Side-chain choices in a minibinder for a bacterial DUF1905 domain-containing protein

The starting design is a 69-residue minibinder that lays its first and third helices against the strands and loops of its target, a bacterial DUF1905 domain-containing protein.

Target sequence: MFVFDAELWIWDARRMDTWTFVTLPGDVSDEIRDLATPGAGFGSVKVRAGVGSSRWSTSVFPDKASGCYVLPVKAAIRKKEGVGPGDMIEVTVEVV

Starting design: SRAERIWDQLIEMAAKLMGMRPSSPAAQRLAKKLKRDGQRLIRDHDLPHLVHVYVTKFVGFAKEVIRMQ

In silico complex, binder last:
């Protein structure tokens, strides 16, 4: 179980209603990389994610540019929790 | 957006398929859906680079499962 603060960011600022992610901190990303089975999941890692009261199953994906994992935060979660790009949010991630 | 909702569904389908026996009828049905929906997403939408990379990988995985039938 990892708990951290992260900023929601949007892939394309011209389309503020889509493609929103958080970047996992470097230390959390390093620990998850150590837990991952090499070659499994196309480099992605299955997780149970949490924001506010919401919990859901998804994956975190390596981002080559940052060397960190990114977590997609789907629209249903953003709407339910009232969060959007630019917000600092507390995130929980558990590797499954 | 519709593209984002499809992407969210593909993540879930790929994760589910990874835990299934490839030869099972349920895995075959899911793989065919994953392939079809992923190919349509790539064809019909302008995707962020990261999304395009992983949808391509999901489609490739689905094709592998279909070959194991």
């Amino acid at each position: 179980m990892f708990v951290f603060d992260a900023e929601l960011w949007i892939w394309d600022a011209r389309r503020m209603d889509t493609w929103t992610f958080v970047t996992l901190p470097g230390d959390v990303s390093d620990e998850i990389r150590d837990l991952a089975t090499p070659g499994a999941g196309f480099g992605s890692v299955k997780v149970r994610a949490g924001v506010g009261s919401s919990r859901w199953s998804t994956s975190v994906f390596p981002d080559k540019a940052s060397g960190c994992y990114v977590l997609p935060v789907k629209a249903a979660i953003r709407k339910k929790e009232g969060v959007g790009p630019g917000d600092m949010i507390e995130v929980t991630v558990e590797v499954v | 957006s519709r593209a984002e909702r499809i992407w969210d569904q593909l993540i879930e389908m790929a994760a589910k398929l990874m835990g299934m026996r490839p030869s099972s009828p349920a895995a075959q049905r899911l793989a065919k859906k994953l392939k079809r929906d992923g190919q349509r997403l790539i064809r019909d939408h302008d995707l962020p680079h990261l999304v395009h990379v992983y949808v391509t990988k999901f489609v490739g995985f689905a094709k592998e499962v279909i070959r194991m039938q």

All complexes described here are computed models, and the binding outcomes drawn from them are predictions, not measurements.

The binder's W7, I11, Y54 and F58 gather around F61 on a target strand. Binder residues 47 to 51, leading into helix 3, meet an aromatic patch formed by target W11, W19 and F21, while binder M18, K57 and F61 touch F42 on a target loop. Helix 1 also supplies salt bridges, from E4 to target R78 and from E12 to target K74.

The first candidate, L50I, leaves predicted binding about level with the start. Near the beginning of helix 3, isoleucine keeps leucine's contacts with target D63 and V70 but trades target F21 for F61, and binder E4 loses its hydrogen bonds. The starting design remains the best design so far.

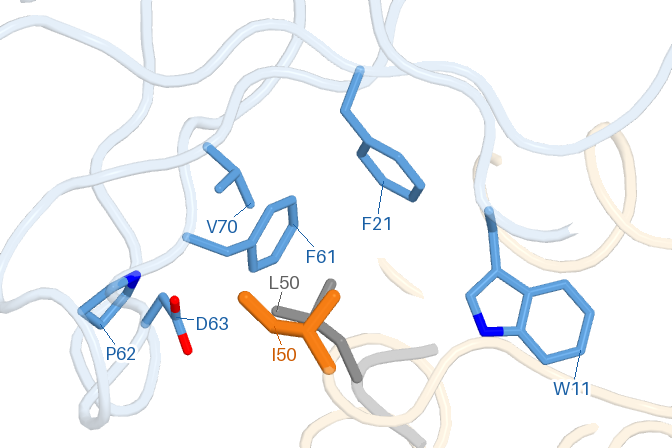
L50I is shown with the old side chain in gray, the new one in orange and target residues, including F21, F61, D63 and V70, in blue. Only one of the repeated predictions is pictured each time, with dashes for its possible hydrogen bonds; the text counts only contacts that most of the models share.

D8L, in helix 1, brings a predicted loss. The aspartate lies against target K74, whereas the leucine candidate has no reliable modeled placement. An acidic group probably suits the neighborhood of this lysine better than a hydrocarbon does.

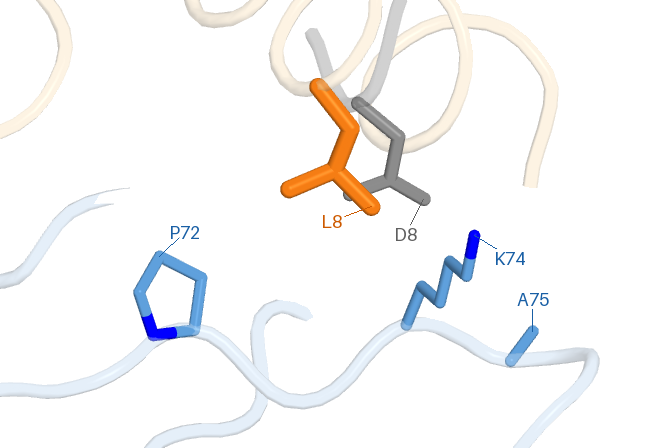
D8L is shown beside target P72, K74 and A75.

With L50Y, the outcome is a predicted loss. Leucine fits among target F21, D63 and V70, and the larger tyrosine may crowd that space, although the resulting complex is too uncertain to show how.

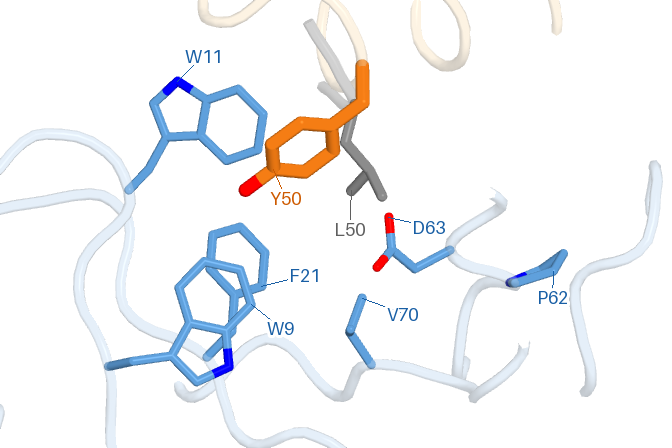
The L50Y variant is laid onto the earlier design's pose, near target F21, D63 and V70.

H49P yields a predicted gain and is carried forward. Both residues touch target W11, and binder F58 now also reaches target F42. Proline is well suited to the start of a helix, so it may steady this corner while offering a nonpolar ring to the tryptophan.

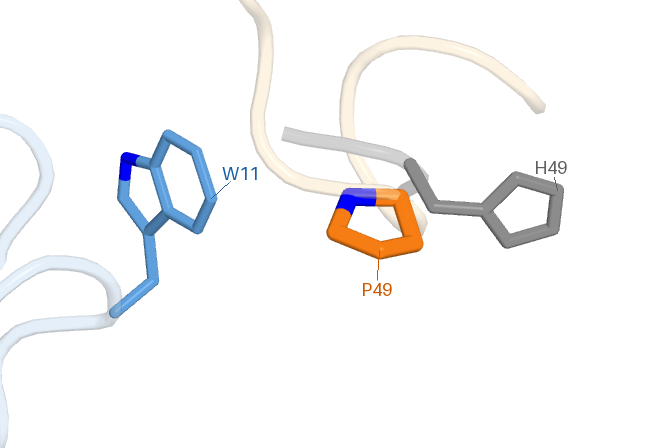
H49P is shown next to target W11.

Y54I, further along helix 3, gives a predicted gain and joins H49P in the best design so far. Tyrosine touches target F61 and P62 and hydrogen-bonds to the P62 backbone; isoleucine retains only the F61 contact. Among the shifts elsewhere, binder W7 trades target F61 for F21, binder L50 reaches target W11, and binder D46 forms a salt bridge with target R15. The smaller side chain may let the surfaces settle together in a way that outweighs the lost hydrogen bond.

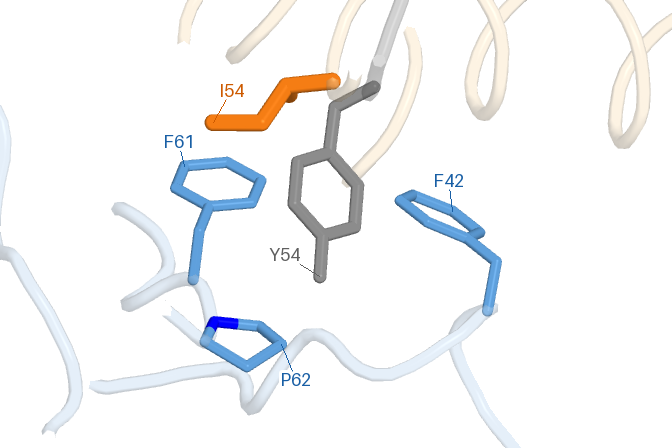
Y54I is shown with target F42, F61 and P62.

A large predicted loss follows from W7E. In the best design so far, this helix 1 tryptophan spans target W19, F21 and P72, and with glutamate no dependable binding arrangement emerges. The likely cost is replacing a broad aromatic surface with a charge in nonpolar surroundings.

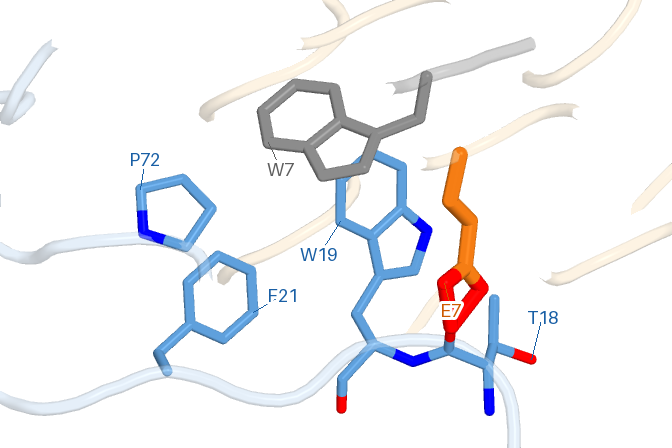
W7E is shown among target T18, W19, F21 and P72.

L50I, tried now alongside P49 and I54, produces a predicted loss. In this setting leucine touches target W9, W11 and F21, while isoleucine contacts D63 and V70 instead. Leucine seems to have more aromatic contact to lose than before, which illustrates how one change can have different effects in different backgrounds.

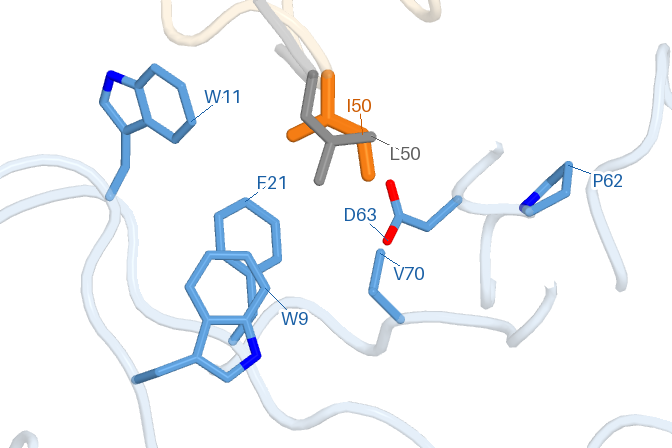
L50I is shown with target W9, W11, F21, D63 and V70.

The V51F candidate suffers a large predicted loss. Valine in helix 3 rests against target W19, and the phenylalanine version cannot be placed with confidence. Aromatic rings often pair well, but there is probably too little room for another here.

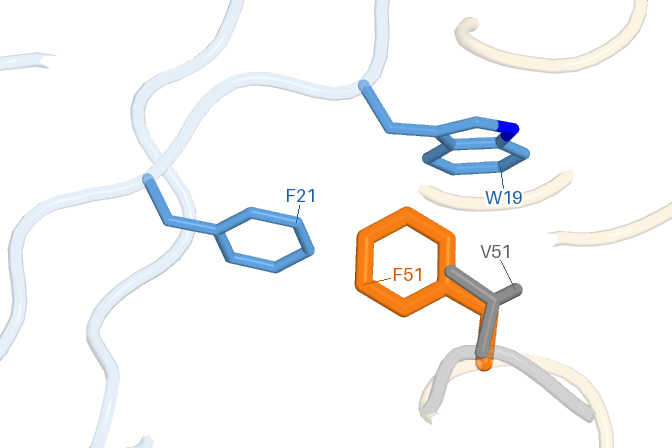
V51F is shown near target W19 and F21.

Changing the binder's own residue 61, F61Y, makes little predicted difference and is not kept. Either ring meets target F42 from helix 3, suggesting that the added hydroxyl contributes little.

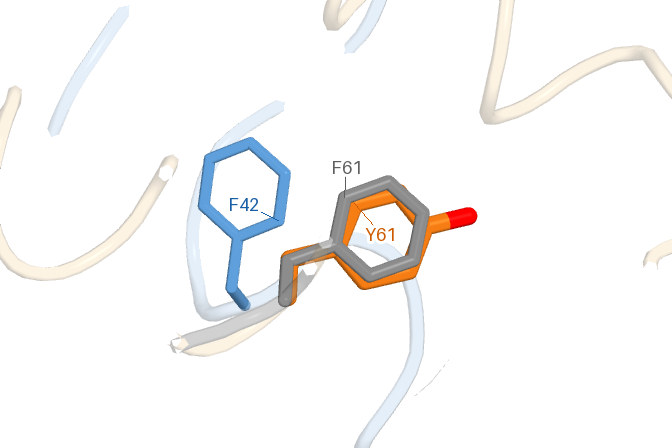
Binder F61Y is shown beside target F42.

E4D causes a large predicted loss. Glutamate extends from helix 1 to touch target T18 and pair with target R78, while the aspartate candidate finds no convincing position on the target. Aspartate keeps the charge but is shorter by one methylene group, so reach appears to matter.

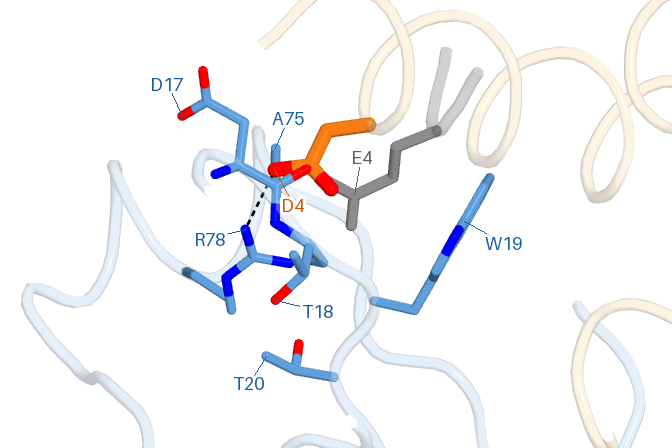
E4D is shown with target T18, W19 and R78.

For A15E, the predicted loss is large. Alanine in helix 1 only grazes target K46 and S59. Glutamate reaches target S57 and T58 and hydrogen-bonds to the T58 backbone, but binder M18 leaves target G41 and binder D46 loses its salt bridge. Fitting a larger side chain against the strand may disturb the wider interface.

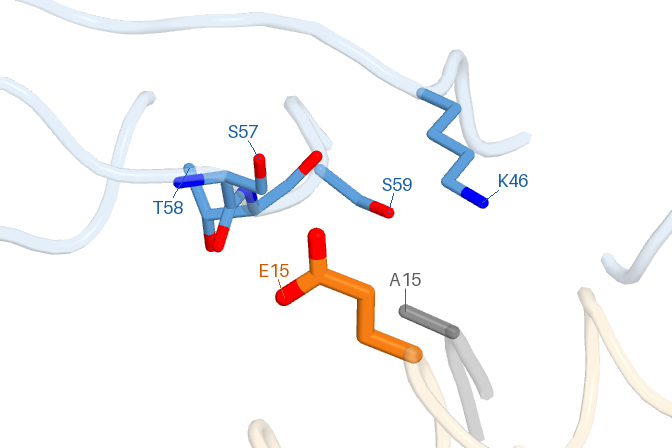
A15E is shown facing target K46, S57, T58 and S59.

L47Y, in the loop before helix 3, results in a large predicted loss. Leucine lies against target W19, and with tyrosine the binding geometry becomes uncertain. As at binder position 51, a bulky ring may fit this tryptophan less well than an aliphatic side chain.

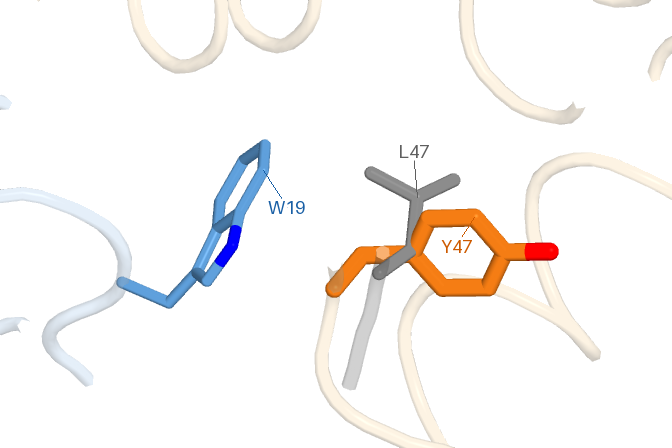
L47Y is shown next to target W19.

E12Q delivers a predicted gain and becomes part of the best design so far. The helix 1 glutamate, which formed a salt bridge at the start, by now makes only glancing contact with target K74. Glutamine instead hydrogen-bonds to the backbone of target S57, and the backbone of binder A15 gains a hydrogen bond to target K46. An amide can donate hydrogen bonds as a carboxylate cannot, which may explain the preference.

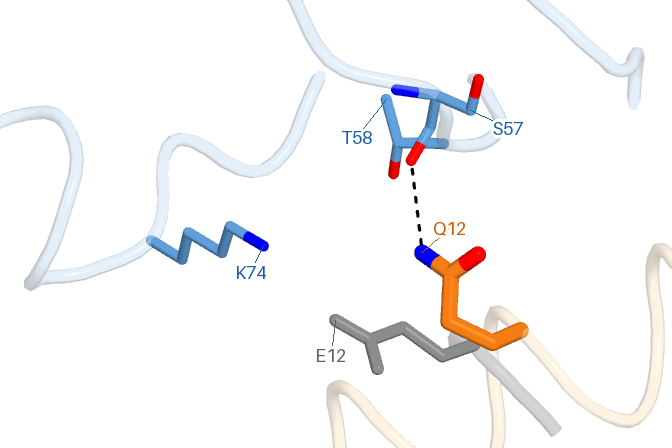
E12Q is shown with target S57, T58 and K74.

Predicted binding holds roughly steady with binder F61K, so phenylalanine stays. Lysine preserves the contact with target F42, presumably through the hydrocarbon portion of its side chain. This position does not appear to require a ring.

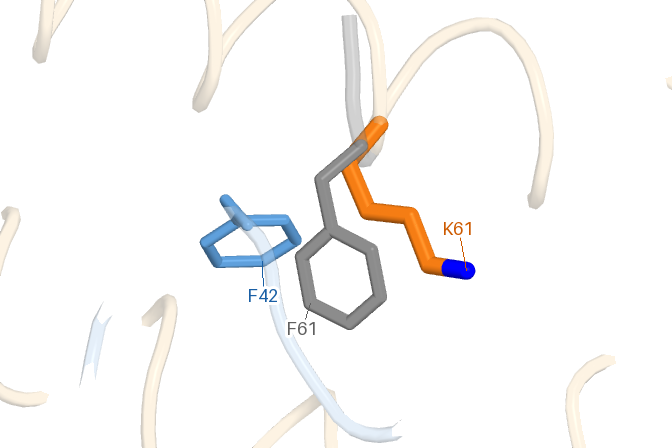
Binder F61K is shown beside target F42.

A15M leads to a predicted loss. Methionine keeps alanine's contact and backbone hydrogen bond with target K46 and adds contacts with target S57 and T58. These contacts alone do not explain the loss, though it agrees with A15E in suggesting limited space.

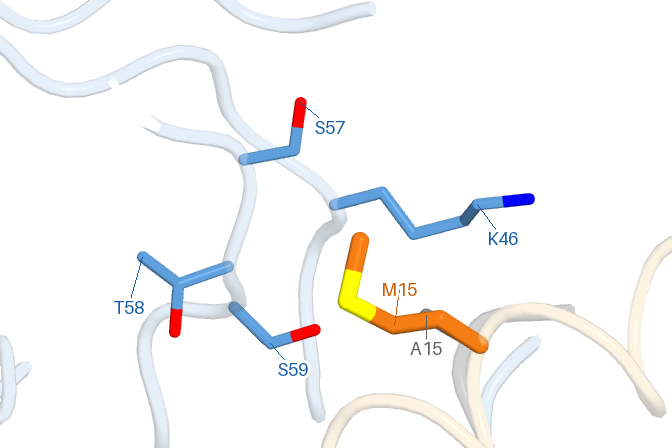
A15M is shown against target K46, S57, T58 and S59.

M18E is essentially neutral in the prediction and is not retained. Methionine in helix 1 touches target G41, F42 and K46, while glutamate touches only K46. Attraction to the lysine might offset the lost loop contacts, or those contacts may matter little.

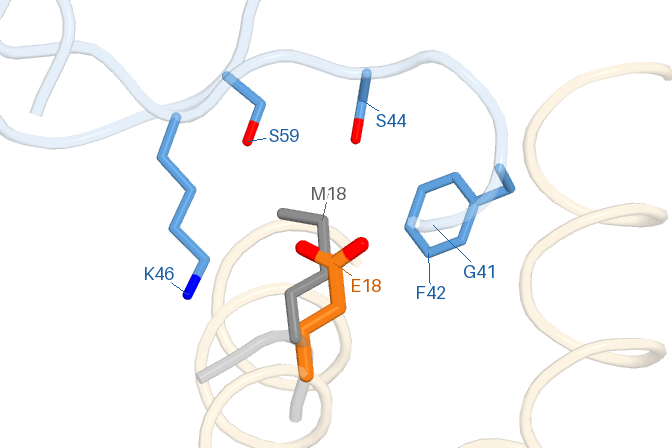
M18E is shown near target G41, F42 and K46.

F58M, in helix 3, earns a predicted gain and is carried forward. Methionine contacts target F42 and F61, just as phenylalanine does. Elsewhere, binder D8 regains target K74, binder A15 loses its backbone hydrogen bond, and binder M18 leaves target F42. A flexible chain may fit the two rings better, but the contacts give no clear explanation.

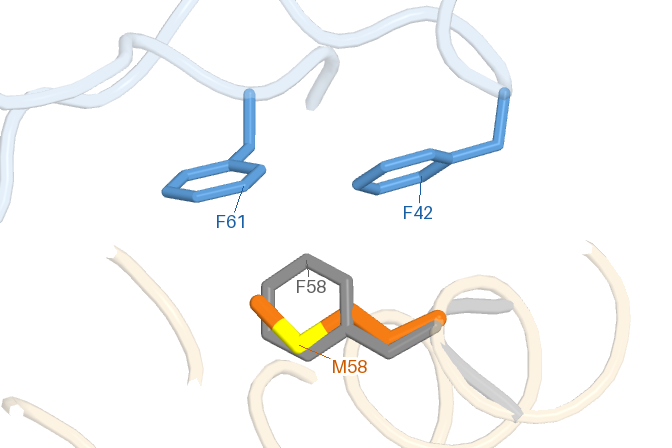
F58M is shown with target F42 and F61.

A15L incurs a large predicted loss. Leucine adds target T58 to alanine's contact with K46, but binder I11, L50 and K57 part from target P72, D63 and F42, respectively. Such scattered losses suggest that bulk here shifts the whole binder, and alanine stays.

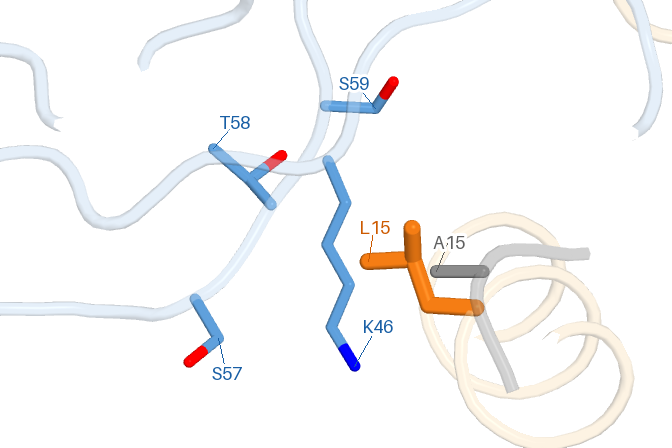
A15L is shown facing target K46, S57, T58 and S59.

The best design overall combines E12Q, H49P, Y54I and F58M, with a confidently modeled interface and a large predicted gain over the start.

Final design: SRAERIWDQLIQMAAKLMGMRPSSPAAQRLAKKLKRDGQRLIRDHDLPPLVHVIVTKMVGFAKEVIRMQ

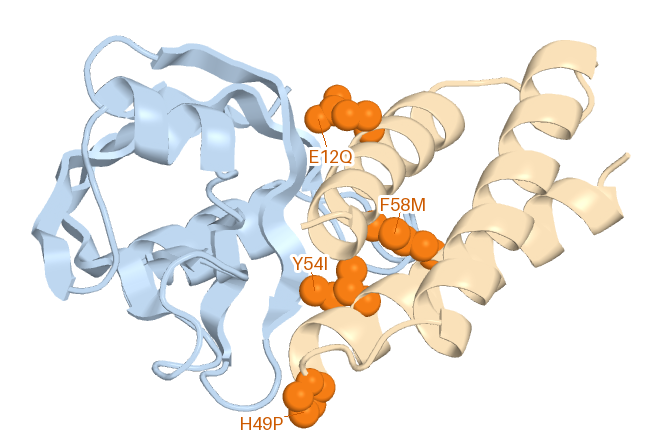
The whole final complex is shown with the target in pale blue, the binder in pale orange and the side chains that differ from the start as orange spheres.

Against this target, the predictions favor a binder that covers the exposed aromatic residues with closely fitted nonpolar side chains. On helix 1, W7 and I11 cover target F61 and P72, with W7 also reaching W19. Binder L47, P48, P49, L50 and V51 fit the patch around target W11, W19 and F21. Beside target F61, the binder fares better with isoleucine at 54 and methionine at 58 than with the original aromatic residues.

Around this core, the predictions favor the reach of glutamate at binder position 4, aspartate at 8 near target K74, glutamine at 12 for the target backbone, and a small alanine at 15. Binder positions 18 and 61 tolerate the alternatives tried. The changes to avoid, by these predictions, are a shorter acid at 4, an acid at 7, leucine at 8, larger residues at 15, isoleucine at 50, and aromatic rings at 47, 50 or 51.